# Substitutions in a minibinder against an RCK N-terminal domain

The target is an RCK N-terminal domain-containing protein from Chloroflexota.

Target sequence: MRILIFGSYNIKLFSHVFDFDDHDVFLLLSKDEKSRYNNLIEKCESNFFNFSNFSDIDFSEFDKFDLFIVSSGNDSVNSLFIHRLDQIYPDHRKIVFIKDSQFAELQRDFGFNVVSSDEILRENIIDILGGLIDE

Starting binder sequence: GASEKLEKQFKEFAKFLEEQAKKSKNKEEFKKDVKAMLDRMLKHKLFQDPKLRKEVKEIKKKFIS

Predicted complex (target, then binder):
Amino acid sequence: MRILIFGSYNIKLFSHVFDFDDHDVFLLLSKDEKSRYNNLIEKCESNFFNFSNFSDIDFSEFDKFDLFIVSSGNDSVNSLFIHRLDQIYPDHRKIVFIKDSQFAELQRDFGFNVVSSDEILRENIIDILGGLIDE
Amino acid sequence: GASEKLEKQFKEFAKFLEEQAKKSKNKEEFKKDVKAMLDRMLKHKLFQDPKLRKEVKEIKKKFIS
């Protein structure tokens, strides 16, 4: 598959889900992330942006990708990215990471595939701690 | 309650959108895209609440001109 990964949030976890070497992985990262991920950058095609120029990202070149993974670690940045992407490529497969559970629910209601860390944590606390209290 | 928390998240999102519009090299294209997104949000059931709807409309005015 041709996979675009926007941002570095959870990127090491993605390498446990699929082998980056078995796909054409393209990394779109902020310039601040460049030094933290040198090994991954050497293995993958990459491009860099500044948050001050986030609005200048050219989405027209993204038709070739089969899957978009939107994971900058910032809920507003990710929401803007996935919405702009969906306006141009409504049928392309995409997943977005939205930390806040209520904001994640809003994005999910728009039909996006959403993973929320706050939602998952809350579910684990309810399951594990709630079980111990009820015992 | 939950409406207040969603209002706060949306206000933070709106502030981010305004900051990005000021920094954009192609401000008119960016404003057009944001306006289209906000129009889609106004059709969503969560934005039928008068408070949220008013806030989206106020933000949208900033991206019309």
């Amino acid at each position: 598959m041709r996979i675009l990964i926007f941002g570095s949030y959870n990127i090491k976890l993605f390498s446990h889900v699929f082998d980056f070497d078995d796909h054409d992985v393209f990394l779109l990262l902020s310039k601040d992330e460049k030094s933290r991920y040198n090994n991954l950058i050497e293995k993958c095609e990459s491009n860099f942006f500044n948050f001050s120029n986030f609005s200048d990202i050219d989405f027209s070149e993204f038709d070739k990708f089969d899957l978009f993974i939107v994971s900058s670690g910032n809920d507003s940045v990710n929401s803007l990215f996935i919405h702009r992407l969906d306006q141009i490529y409504p049928d392309h497969r995409k997943i977005v990471f939205i930390k806040d559970s209520q904001f994640a629910e809003l994005q999910r209601d728009f039909g996006f595939n959403v993973v929320s860390s706050d939602e998952i944590l809350r579910e684990n606390i309810i399951d594990i701690l709630g079980g111990l209290i009820d015992e | 309650g939950a409406s207040e928390k969603l209002e706060k998240q949306f206000k933070e999102f709106a502030k981010f959108l305004e900051e990005q519009a000021k920094k954009s090299k192609n401000k008119e294209e960016f404003k057009k895209d944001v306006k289209a997104m906000l129009d889609r949000m106004l059709k969503h059931k969560l934005f039928q609440d008068p408070k949220l709807r008013k806030e989206v409309k106020e933000i949208k005015k900033k991206f019309i001109s």

All structures and binding outcomes here are computed predictions, not measurements.

## 1. Q20N, K23R and L46D

In the binder's first helix, Q20 hydrogen-bonds to the target's F51 backbone and rests on F54, while K23 meets target S52. The binder's loop residue L46 lies against target L106.

Per the model, these substitutions probably impair recognition of the target. No reliable pose emerges. Asparagine may be too short for the hydrogen bond, and aspartate may suit L106 poorly. The starting binder remains the best design so far.

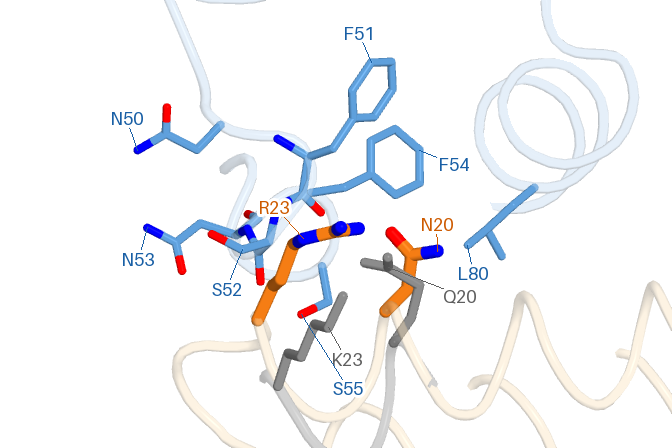
Q20N and K23R overlaid on the earlier pose near target F51, S52 and F54, with old side chains gray, new ones orange and target residues blue. Throughout, dashed lines are the polar contacts of just the one model drawn; only those that persist from model to model count as bonds in the text.

## 2. A2F, R40W and H44N

Binder A2 grazes target Q102, R40 in the second helix forms a salt bridge with target D86, and H44 in the loop contacts target L106, D109 and F110.

The change seems to hurt predicted binding and is dropped. The placement is uncertain, but tryptophan cannot form the salt bridge, which may contribute.

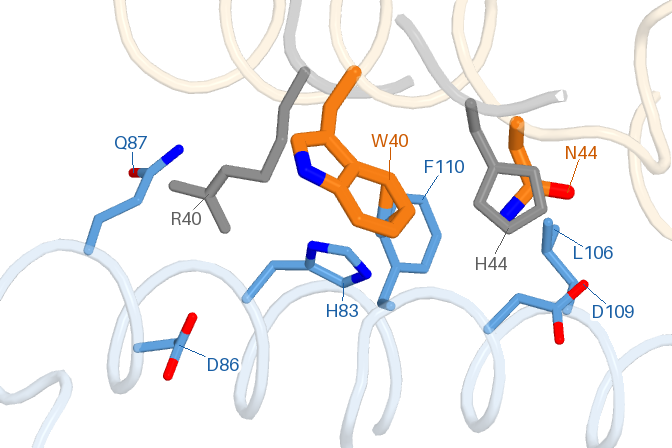
H44N and R40W near target D86, L106, D109 and F110.

## 3. E12Y and L46E

Binder E12, in the first helix, brushes target S76, while L46 covers target L106.

With these substitutions, the target is expected to find the binder a looser partner, so neither is kept. The model settles on no pose. A second acid at position 46 suggests repulsion from the target's nearby D109, though E12Y could also matter.

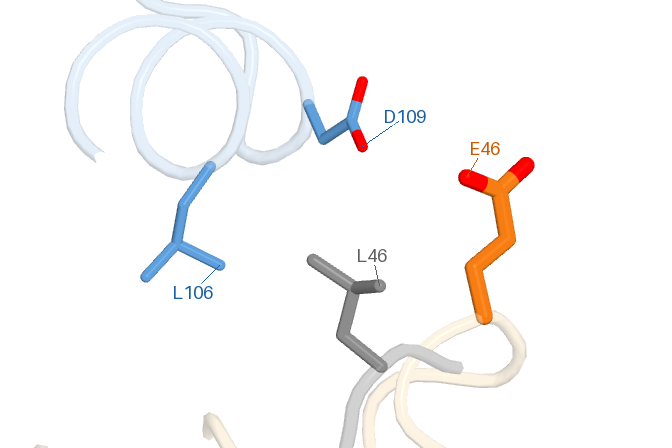
L46E overlaid on the earlier pose beside target L106 and D109.

## 4. E12L, A36Y and R40T

Binder E12 and A36 only skim target S76 and Q87, respectively, while R40 pairs with target D86.

This variant behaves as a compromised binder in the prediction and is discarded. With no dependable pose, one suspect is threonine, too short and uncharged to replace arginine.

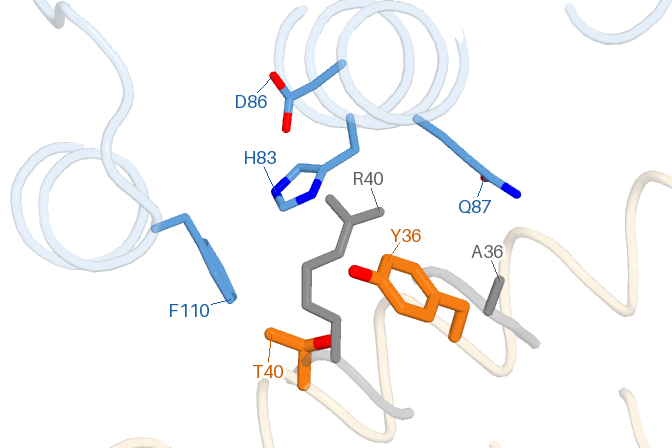
R40T and A36Y near target H83, D86 and Q87.

## 5. Q20R and A36M

Binder Q20 engages target F51 and F54, and A36, in the second helix, lightly touches target Q87.

Per the model, this pair probably weakens recognition, so the starting design stays. The complex is poorly defined. Glutamine may fit position 20 better than shorter or longer polar residues, but neither was tested alone.

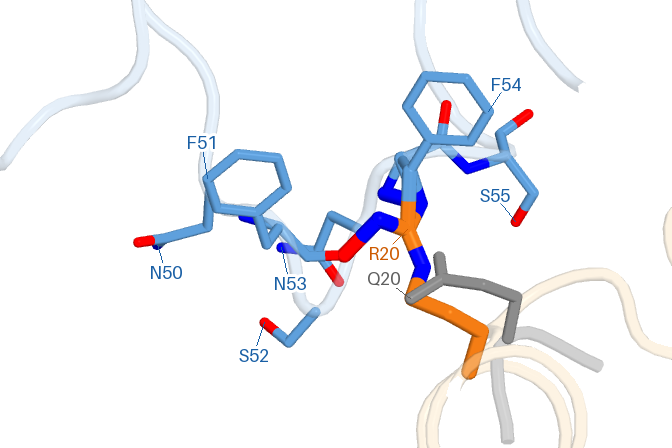
Q20R near target F51, S52 and F54.

## 6. Q9D and S24V

Binder Q9, in the first helix, leans on target D100. S24, between the helices, hydrogen-bonds to target S55 and D56.

The change appears to hurt computed binding and is set aside. No trustworthy pose results, possibly because Q9D brings a negative charge beside the target's acidic D100.

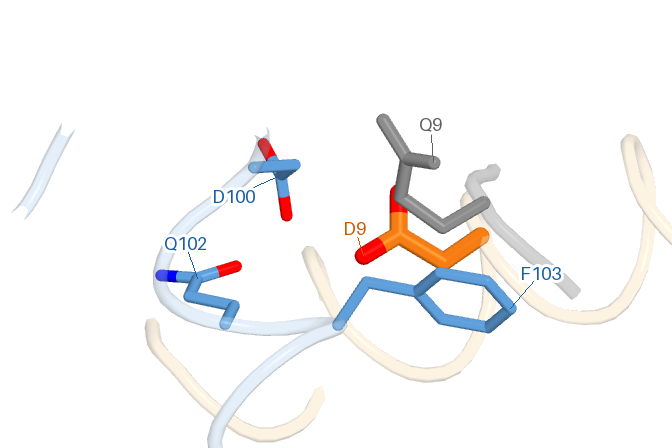
Q9D near target D100, Q102 and F103.

## 7. F13A, S24V and K25E

Binder F13, in the first helix, nestles against target S76, S79 and F103. S24 bonds to target S55 and D56, and the K25 backbone also bonds to D56.

Built into the binder, these substitutions should make it a looser partner, the model predicts, and they are dropped. The docking is uncertain. Removing the F13 ring plausibly leaves a gap.

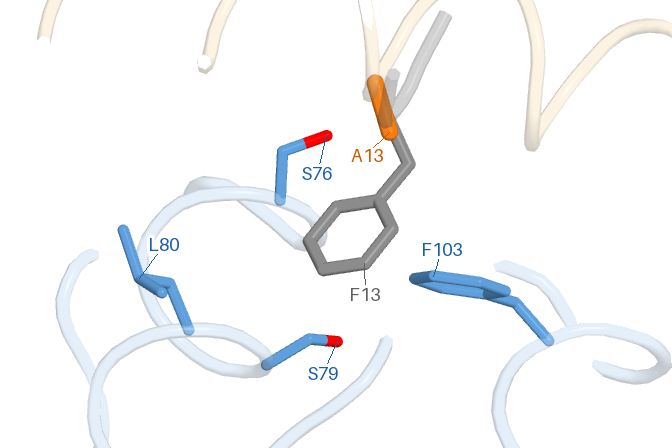
F13A overlaid on the earlier pose among target S76, S79, L80 and F103.

## 8. A36L and H44N

Binder A36 just reaches target Q87, while H44 spans target L106, D109 and F110.

The variant is predicted to be an improved binder and becomes the best design so far. L36 still only grazes Q87, N44 keeps just L106, and binder Q20 loses its bond to target F51, so the contacts do not explain the gain. H44N is evidently tolerable here, pointing to its companions in design 2.

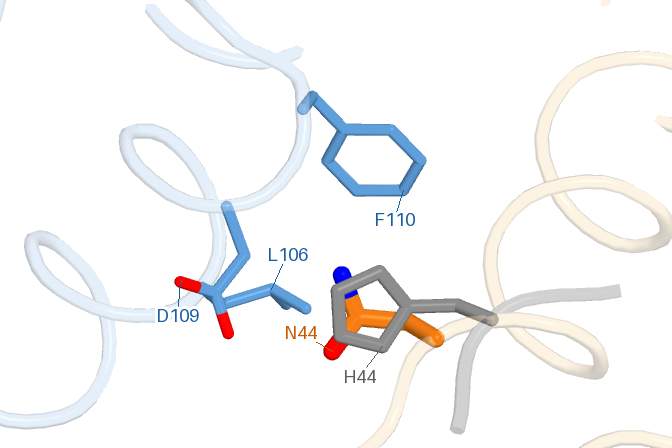
H44N beside target L106, D109 and F110.

## 9. F13A, F16H and M37L

Binder F13 meets target S76, S79 and F103. A turn along, F16 lies on target F54, S76, V77 and L80, while M37 in the second helix touches target H83.

Per the model, recognition is probably severely impaired, and design 8 stands. No convincing pose remains. Losing both phenylalanines likely strips much of the hydrophobic surface that holds the first helix to the target.

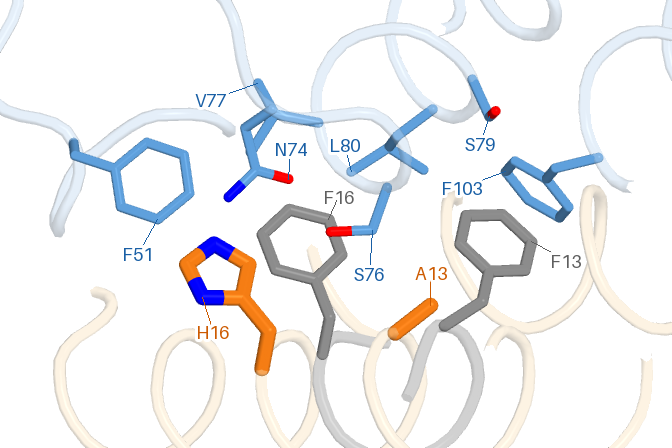
F16H and F13A near target S76, V77, L80 and F103.

## 10. F16L and R40K

Binder F16 covers target F54, S76, V77 and L80. R40 pairs with target D86 and rests on F110.

The change seems to hurt predicted binding and is not retained. L16 loses F54, and K40 loses the salt bridge and scarcely reaches F110. New contacts elsewhere, including binder S3 with target Q102, do not compensate. Preserving hydrophobicity and charge may be insufficient when shape and reach change.

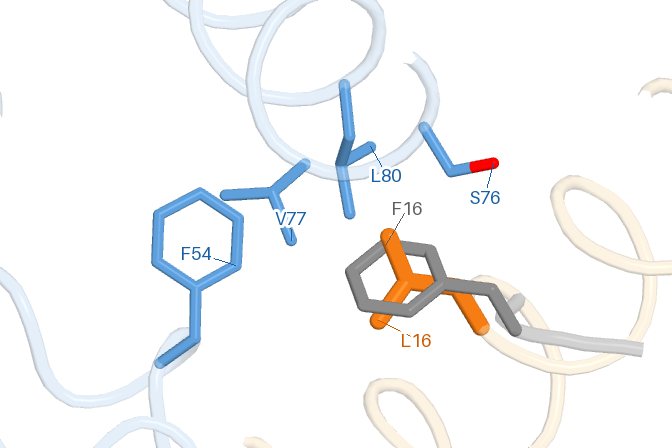
F16L among target F54, S76, V77 and L80.

## 11. L36G, R40K and F47Y

Binder L36 brushes target Q87, R40 engages target D86 and F110, and loop residue F47 sits on target L106.

If these substitutions are made, the target is expected to find a much looser partner, so design 8 stays. The pose is unresolved. Glycine may destabilize the helix, compounding the loss of arginine.

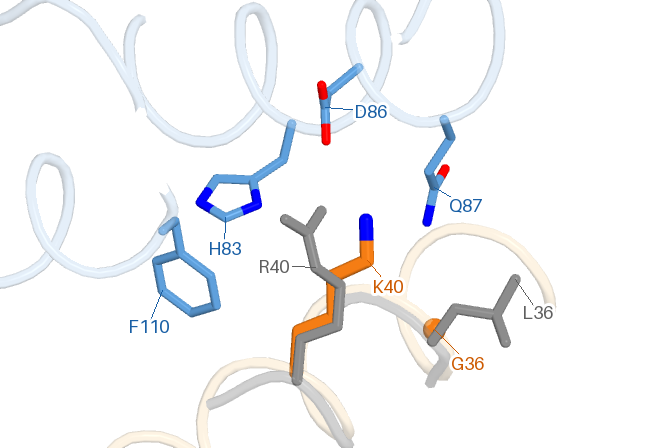
R40K and L36G near target D86, Q87 and F110.

## 12. M41L and L46K

Binder M41, late in the second helix, contacts target F110, while L46 lies along target E105 and L106.

This variant is modelled as a greatly improved binder and becomes the best design so far. L41 touches both L106 and F110. K46 keeps leucine's contacts and adds a salt bridge to target D109. Lysine's hydrocarbon stem and positive tip likely suit this greasy patch with an acidic rim, consistent with the setbacks of designs carrying acids here. Contacts around binder positions 20 to 30 also rearrange, and neither substitution can take sole credit.

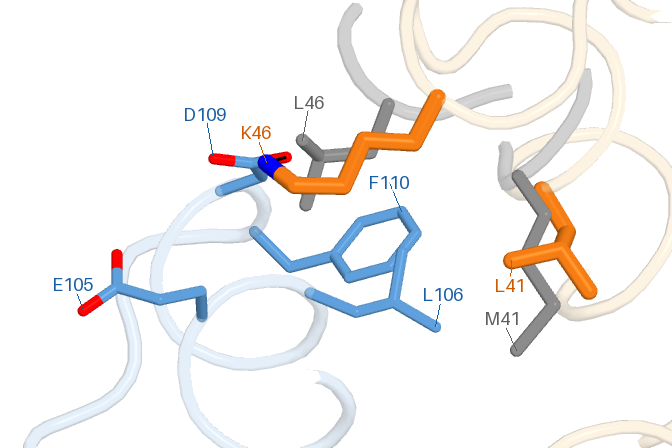
L46K and M41L against target E105, L106, D109 and F110.

## 13. E29R and L36D

In the binder's second helix, E29 skims target R84, and L36 now rests on target Q87.

Per the model, this pair probably damages recognition badly, so design 12 stands. R29 puts positive charge near R84, D36 hardly touches Q87, and binder F13 loses target F103. Repulsion and poorer packing may both contribute.

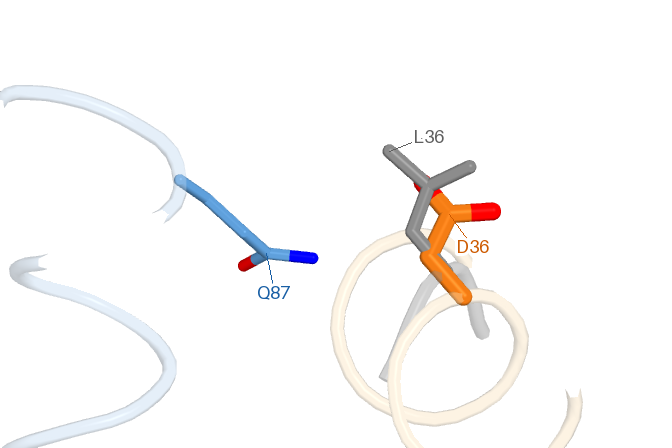
L36D beside target Q87.

## 14. F30K and F47K

Binder F30, in the second helix, contacts target F54, S55, L80 and R84, while F47 covers target L106.

The change seems to hurt predicted binding greatly and is discarded. The model finds no secure placement. Both lysines replace rings on hydrophobic surfaces, and K30 might also repel R84.

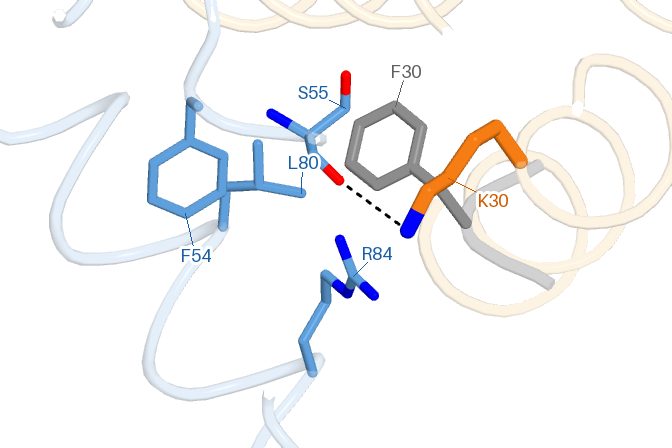
F30K near target F54, S55, L80 and R84.

## 15. F13H and D33H

Binder F13 fits against target S76, S79 and F103. D33, in the second helix, forms a salt bridge with target R84 and touches Q87.

With both histidines, the binder is predicted to be a far looser partner, leaving design 12 in place. No credible pose appears. Histidine is more polar than phenylalanine and lacks aspartate's negative charge, so both sites may suffer.

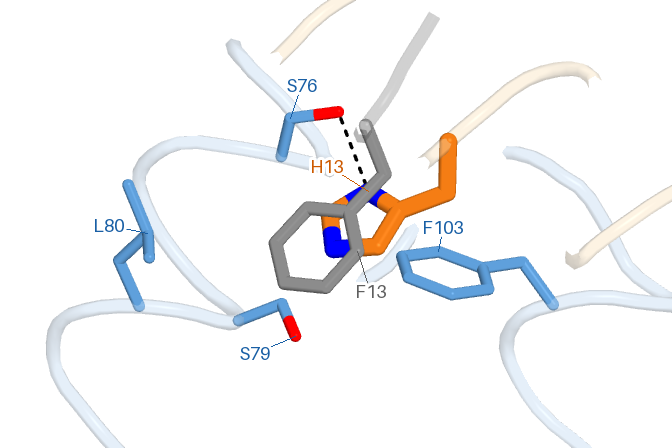
F13H near target S76, S79, L80 and F103.

## 16. S24V, K25E and E29A

Between the binder's helices, S24 now only brushes target S55, and K25 has no consistent target contact. Nearby E29 grazes target R84.

The variant behaves as an improved binder in the model and becomes the best design so far. V24 skims target S52 and N53, the E25 backbone hydrogen-bonds to N53, and A29 settles on S55. Binder N26 and Q9 gain hydrogen bonds to target D56 and D100, respectively, although F13 and F16 each give up some packing.

The loop may sit better as a whole. S24V and K25E accompanied earlier setbacks, but with different companions and while this loop still had hydrogen bonds to lose.

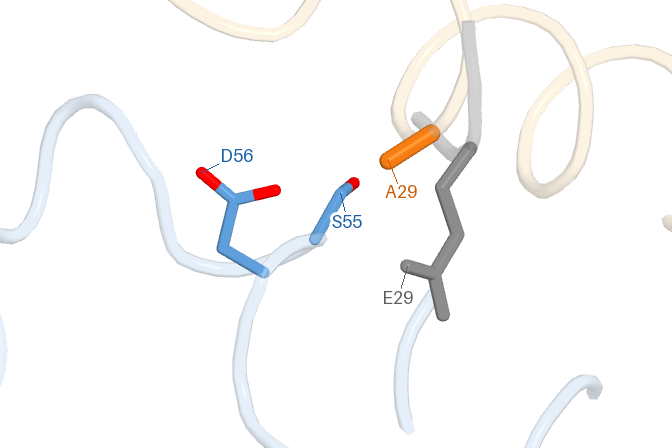
E29A near target S55 and D56, with the old binder overlaid on the new pose.

## 17. L6R, F16P and M37L

Binder L6, in the first helix, lightly touches target Q102 and L106. F16 rests on target F54, S76 and V77, and M37 on target S79, L80, H83 and F103.

Per the model, these substitutions probably impair recognition severely, and they are dropped. R6 gains a salt bridge to target D109, but P16 trades its former partners for F103, L37 loses F103, and binder Q9 leaves target D100. Proline likely distorts the first helix.

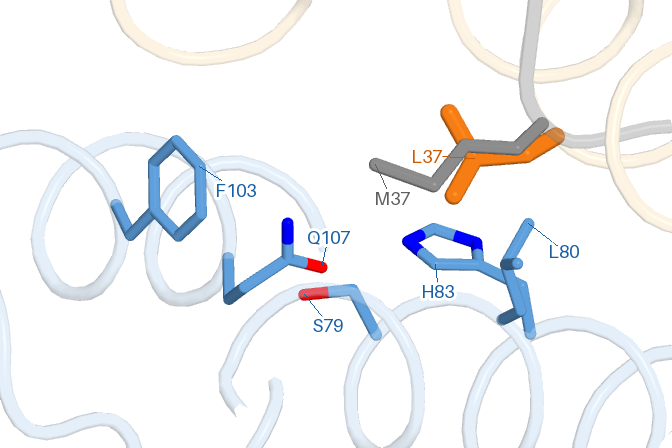
M37L near target S79, L80, H83 and F103.

## What this target wants

The best design overall is design 16, predicted to bind far better than the start, with a confidently modelled interface. It carries S24V, K25E, E29A, A36L, M41L, H44N and L46K.

Final binder sequence: GASEKLEKQFKEFAKFLEEQAKKVENKEAFKKDVKLMLDRLLKNKKFQDPKLRKEVKEIKKKFIS

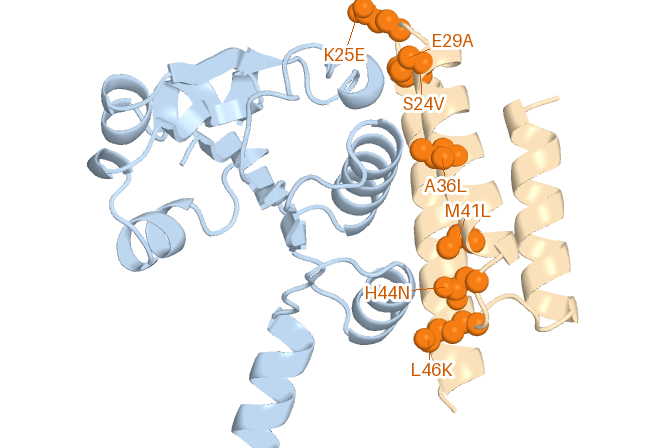
The final complex, with the target pale blue, the binder pale orange and side chains that differ from the start as orange spheres.

The predictions favor a hydrophobic center, with binder F13, F16, F30 and M37 covering the target's F54, V77, L80 and F103. Binder L41 and F47 extend it over target L106 and F110, and L36 lies along target H83, R84 and Q87.

Around this center, they favor complementary charges: binder D33 against target R84, R40 against D86, and K46 against D109. Neutral amides at binder positions 9, 20, 26 and 44 supply hydrogen bonds, and a small residue at 29 fits against target S55.

Since substitutions always came in groups, individual preferences remain inferences. The predictions argue against shrinking the phenylalanines or making them polar, replacing R40 even with lysine, placing glycine or proline within the helices, and introducing like charges opposite the target's R84, D100 or D109.